A tryptophan, followed along its helix by an aspartate and a glutamate, is the landmark of a largely helical site on the pyrroloquinoline quinone biosynthesis protein PqqC. That protein is the target here, and the binder is a nanobody of 125 residues. Nothing below comes from experiment: the structures and the effects on binding are all computed.

Target sequence: MLTQDLLALIDEKHLLKHPFYQAWSMGTLPIEVMKKYAEQYYHLERNFPNFLSAMLMSCDDESVRAHILDNFNDETGGSMNHRELWLQFGEAIGATREDMKNSEMLPETAAAIESFKELCSKSYLVGAAALAAYESQIPAIAAKKIEGLEKNYGVTEGIEFFRVHGIMDVKHANVWWDMIEAADLSDAQKEELRMASQKGAQVLWNFLDGILKAYMPEAVGMAC

Starting nanobody: QVQLVESGGGSVQAGGSLRLSCAASGTTLKDYTVGWFRQAPGKEREGVAALIGFFGVTYYADSVKGRFTVSLDNAKNTVYLQMNSLKPEDTALYYCAAQELNSLLRLYEKLFDYWGQGTQVTVSA

Numbering runs sequentially along each chain and follows no antibody scheme. In the starting model, the binder's CDR3 places R106 against the target's tryptophan, W177, and Y108 against the target's N-terminal helix. From CDR2, F54, F55 and V57 cover a mostly nonpolar patch between the target's P139 and V170. Substitutions always refer to the binder. Each variant is built on the best design so far, called the incumbent, and compared with it.

The first variant combines F54W and F55I in CDR2 with L104W and R106Y in CDR3. Predicted binding is far weaker, and the nanobody cannot be placed reliably on the target. Before the change, the two phenylalanines lie against target residues including A143 and I146, L104 only grazes the target's L7, and R106 forms a salt bridge with the target's D178. Tyrosine cannot supply that charge, but with both loops altered, no single substitution can be blamed.

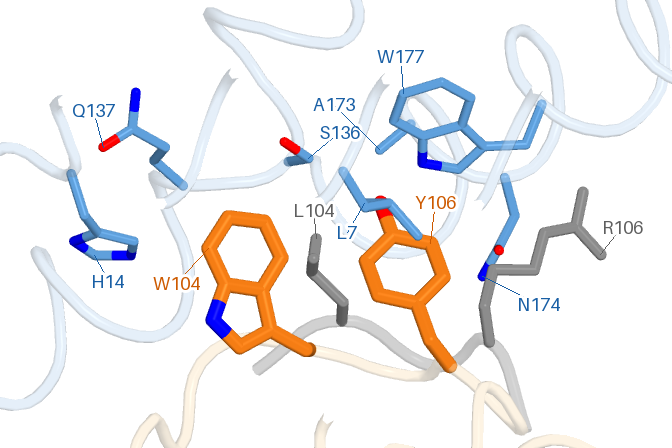
R106Y and L104W laid onto the earlier pose near the target's L7, N174 and W177, with old side chains gray, new ones orange and target residues blue. Only one of the repeated predictions is pictured each time, with dashes for its possible hydrogen bonds; the discussion ignores those that don't recur across predictions.

With L104Y alone, the modelled interface improves. Where leucine hardly reaches the target's L7, tyrosine rests against both L7 and S136. The longer, flat side chain probably fills space that leucine leaves open. This variant becomes the incumbent.

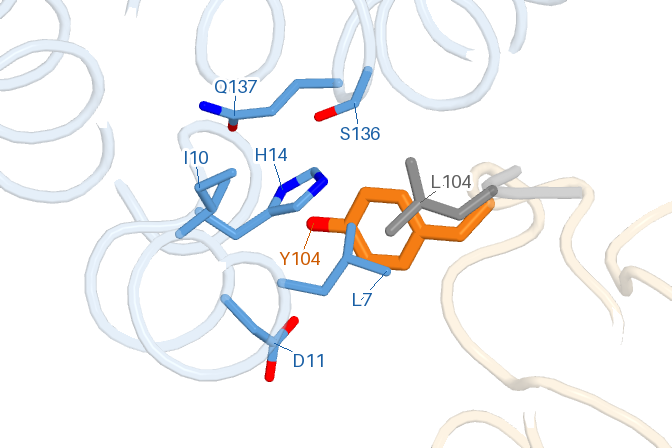
L104Y beside the target's L7, D11, H14 and S136.

Y104P changes the same position again, and predicted binding is reduced. Proline still meets the target's L7 and S136, but the binder's neighbouring S103 loses contact with the target's A140. Proline restricts the backbone, so it may bend the loop unfavorably in this sequence context. Y104 stays.

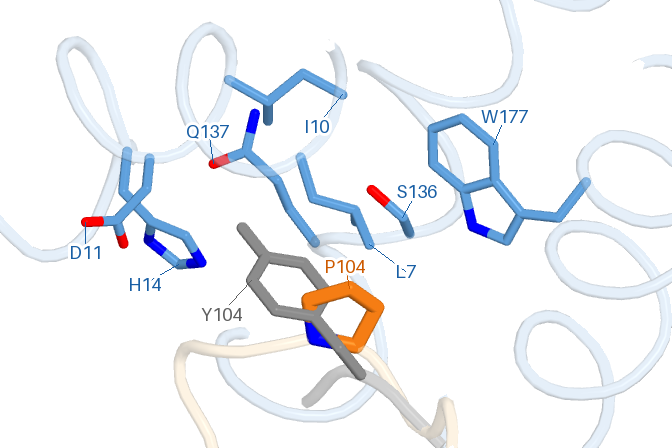
Y104P among the target's L7, D11, S136 and W177.

A variant pairing I52M in CDR2 with Y108Q in CDR3 is expected to be a weaker binder. Methionine keeps isoleucine's contact with the target's V170 and adds P139. Glutamine, however, only brushes the target's M1 and Q4, whereas tyrosine lies along M1, T3, Q4 and L7 and hydrogen-bonds to T3 and E181. The rest of CDR3 shifts too: S103 gains a backbone hydrogen bond to the target's S136, while R106 comes away from W177. Losing the tyrosine ring is a plausible cause, though this pair does not isolate it.

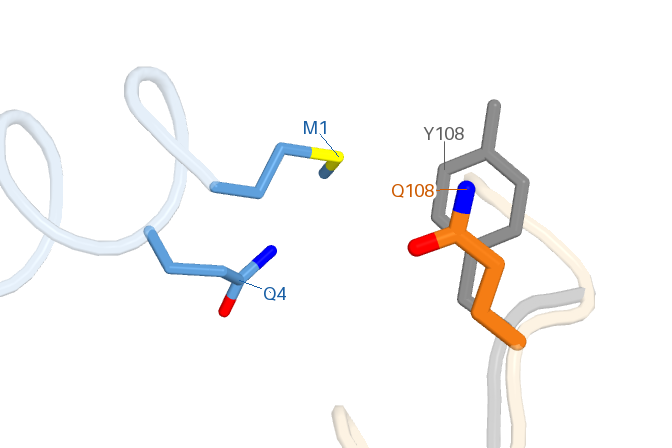
Y108Q near the target's M1 and Q4, with the old binder laid onto the new pose.

When I52R, S103G, L105P and Y108Q are made together, the modelled interface deteriorates sharply, leaving no dependable arrangement of the complex. In the incumbent, I52 and L105 both touch the target's V170, S103 touches A140, and the L105 backbone hydrogen-bonds to N174. Arginine brings charge toward a nonpolar surface, glycine and proline alter the loop's flexibility, and the ring at 108 is gone. Any of these could contribute.

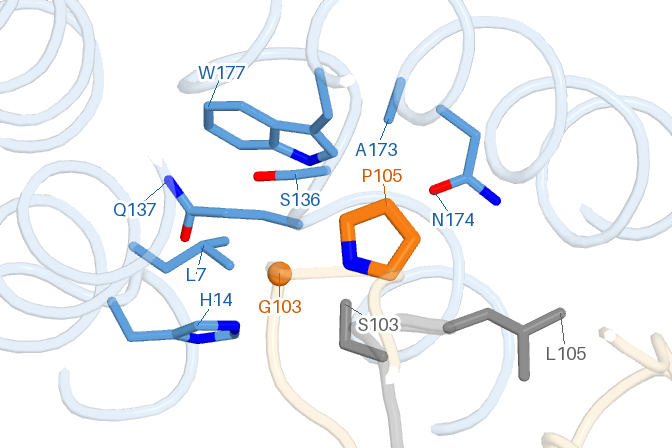
S103G and L105P laid onto the earlier pose, near the target's S136, A173, N174 and W177.

Q99K, L101I, Y104P and R106F, all in CDR3, give much weaker predicted binding, again without a trustworthy placement. Q99 has no lasting target contact to lose, and L101 only skims the target's H14 and A140. R106 has much more at stake: it hydrogen-bonds to the target's N174, leans on W177 and pairs with the acidic D178 and E181. Phenylalanine could at most imitate the packing, which makes it a suspect alongside the proline already tested at 104.

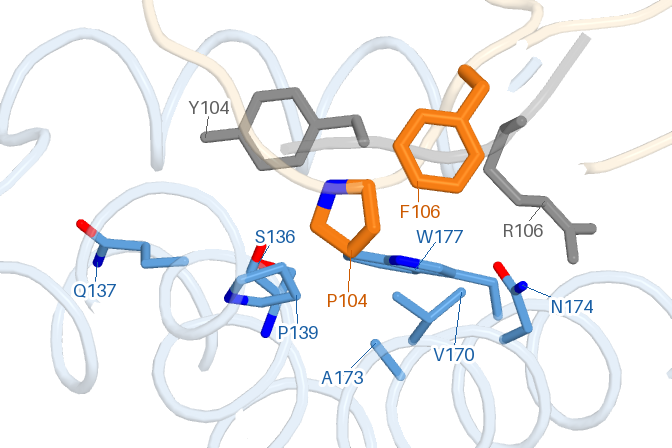
Y104P and R106F with the target's S136, V170, N174 and W177.

Next come L101Y and K110R, both in CDR3, and predicted binding is stronger. Tyrosine at 101 makes only glancing contact with the target's H14, L16 and A140, little more than leucine does. At 110, lysine scarcely reaches the target's Q4, while arginine settles against it and forms a salt bridge with D5. The binder's Y104 also gains a hydrogen bond to the target's D11. Arginine's longer reach and broad charged tip offer a likely explanation, although the substitutions are not tested separately. Both enter the incumbent.

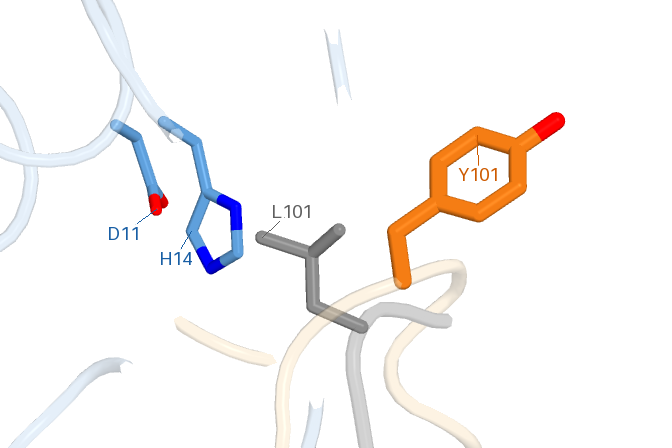
L101Y next to the target's D11 and H14.

For F54M with F55D, predicted binding is greatly reduced, and the model finds no convincing way to dock the nanobody. The incumbent's F54 lies on the target's A143, I146 and E147, and its F55 nestles among P139, A142, A143, I146, G166 and I167. Burying an aspartate in such nonpolar surroundings would mean stripping water from a charge with no partner to compensate. That probably hurts, though the methionine may share the responsibility.

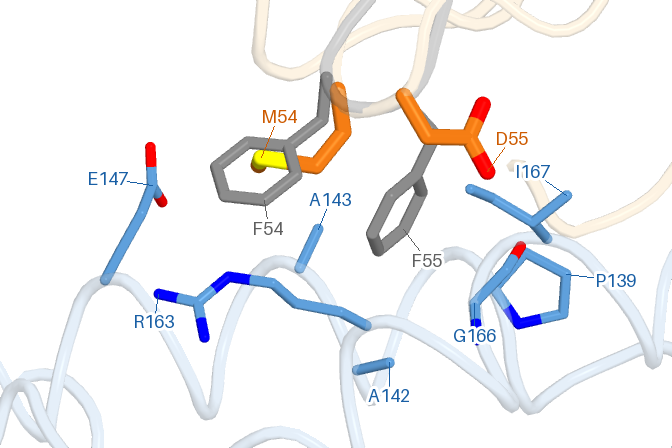
F55D and F54M laid onto the earlier pose, by the target's P139, A143, E147 and I167.

The combination of D31T in CDR1 with Y101L, N102G and Y104P in CDR3 is expected to be a stronger binder. D31 sits near the like charge of the target's E147; threonine removes that repulsion, touches A143 and hydrogen-bonds to K144. In CDR3, glycine gives up the hydrogen bonds from N102 to the target's D11 and H14, and the contacts rearrange. The restored L101 now presses against H14 and L16 and makes a backbone hydrogen bond to H14. P104 leaves tyrosine's partners L7 and D11, keeps S136, and reaches A173 and N174, with a backbone hydrogen bond to the latter. Elsewhere, L111 gains the target's A8, while S103 loses P139 and A140, and F54 loses E147.

Y104P on its own lowers predicted binding in an earlier background, so context may matter here. Perhaps the flexible glycine lets the loop accommodate proline, although no substitution can be credited individually. All four are carried forward.

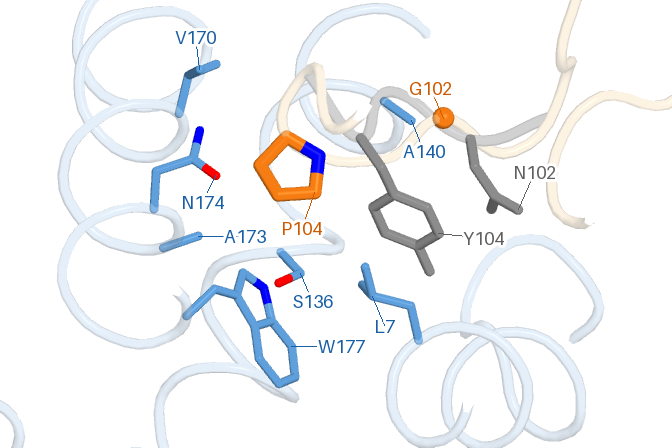
Y104P and N102G among the target's S136, A140, A173 and N174.

With T31D, V34I, R106K and R110K, the modelled interface deteriorates markedly. Aspartate at 31 loses the hydrogen bond to the target's K144 and again faces E147. Position 34, also in CDR1, has no persistent target contact with either side chain. K106 retains the target's W177 and D178 but drops N174 and E181, and K110 keeps Q4 but drops D5. The backbone hydrogen bonds from L101 and P104 also disappear, while a few packing contacts appear elsewhere. The pattern suggests that positive charge alone is not enough, since arginine can engage more partners at once than lysine.

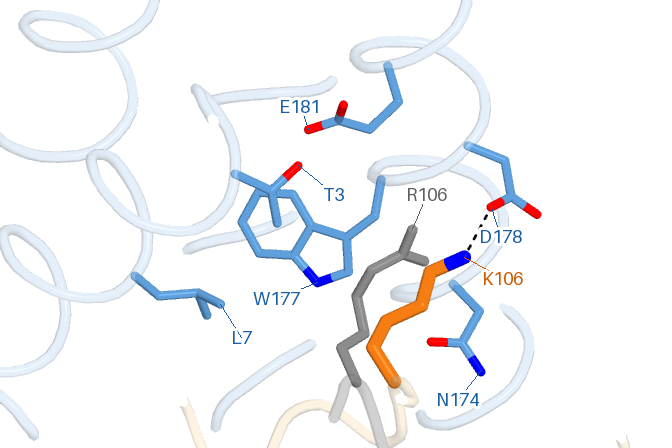
R106K beside the target's N174, W177, D178 and E181.

The single substitution P104F makes predicted binding weaker. Phenylalanine touches the target's L7 and S136, as tyrosine did, but gives up proline's contact with A173 and N174, including the backbone hydrogen bond. A new hydrogen bond from R106 to the N174 backbone apparently does not compensate. In the loop as it now stands, proline's shape seems to count for more than aromatic bulk, and P104 remains.

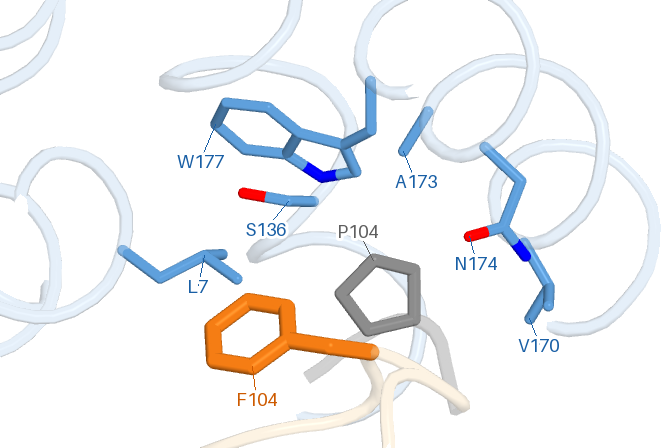
P104F among the target's L7, S136, A173 and N174.

Predicted binding falls a long way with E100H, P104S, L105W and Y108N in CDR3. Histidine loses the faint contact of E100 with the target's K144. Serine only skirts V170 and N174, where proline is well seated against N174, and asparagine holds none of tyrosine's partners. Tryptophan at 105 adds N174 to leucine's contact with V170, but T31 loses its hydrogen bond and R110 slips off the target's Q4. The smaller side chains at 104 and 108 probably cost more than the larger one at 105 can return.

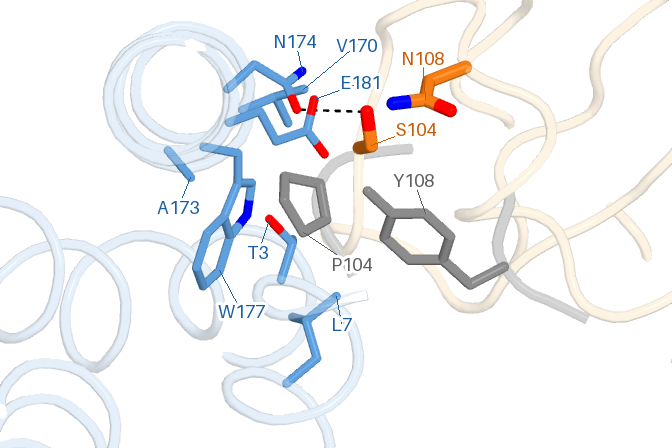
P104S and Y108N near the target's T3, L7, N174 and E181.

F55I, made alone, is expected to be a much weaker binder. Isoleucine keeps the target's G166 and I167 but no longer reaches P139, A142, A143 or I146. In CDR3, P104 loses its backbone hydrogen bond, while L101 picks up the target's K17. Both side chains at 55 are hydrophobic, so the difference is most likely shape: the ring spans two target helices, and the shorter, branched isoleucine touches only one.

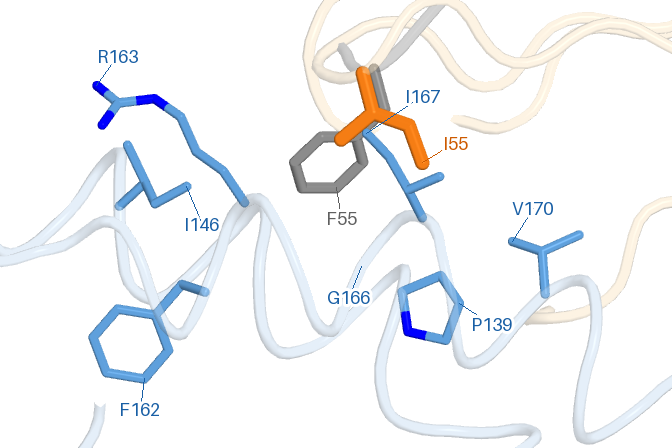
F55I among the target's P139, I146, G166 and I167.

Y108Q by itself leaves predicted binding far weaker. Tyrosine lies against the target's T3, Q4 and L7 and hydrogen-bonds to E181, whereas glutamine retains only Q4. The binder's L111 also parts from the target's A8. Glutamine can form hydrogen bonds, but it seems unable to replace a rigid ring that both covers the helix and positions a hydroxyl. The result fits the earlier variants that replace this tyrosine.

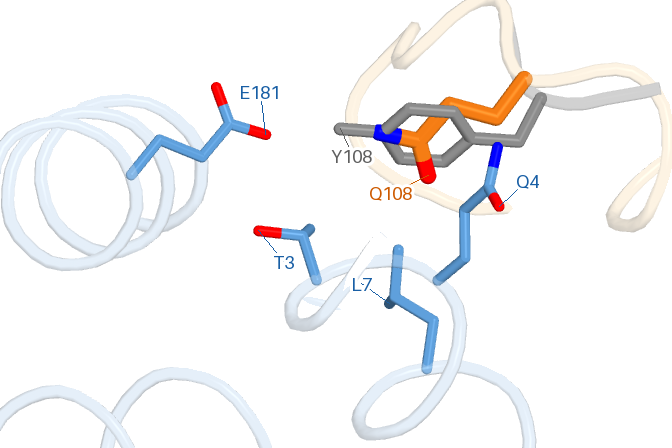
Y108Q beside the target's T3, Q4, L7 and E181.

The best design overall is the incumbent carrying D31T, N102G, L104P and K110R relative to the start, with position 101 back at leucine. Its predicted binding is far stronger than the starting nanobody's, and its interface is modelled with confidence.

Final nanobody: QVQLVESGGGSVQAGGSLRLSCAASGTTLKTYTVGWFRQAPGKEREGVAALIGFFGVTYYADSVKGRFTVSLDNAKNTVYLQMNSLKPEDTALYYCAAQELGSPLRLYERLFDYWGQGTQVTVSA

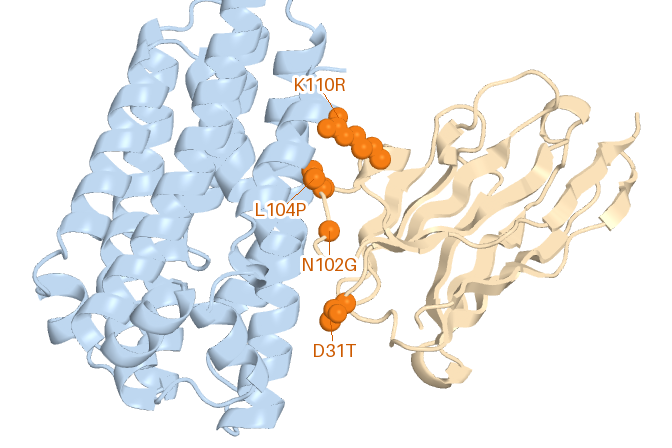
The final complex, with the target pale blue, the binder pale orange and the side chains that differ from the start as orange spheres.

Against this target, the predictions most clearly favor two aromatic anchors on the binder: phenylalanine at 55, spanning the nonpolar patch around the target's A143, I146 and I167, and tyrosine at 108, linking the N-terminal helix to E181. Nonpolar side chains at 54, 57, 101, 105 and 111 supply the surrounding contact. On evidence from combined substitutions, the models also favor arginine at 106 for the target's N174, W177, D178 and E181, arginine at 110 for D5, and a small neutral polar residue at 31 near K144. Position 104 depends on its surroundings: tyrosine is preferred in the original loop, and proline in the later one with glycine at 102. The predictions argue against shrinking either aromatic anchor, replacing the arginines even with lysine, burying charge in the nonpolar patch, or placing an acid beside the target's E147.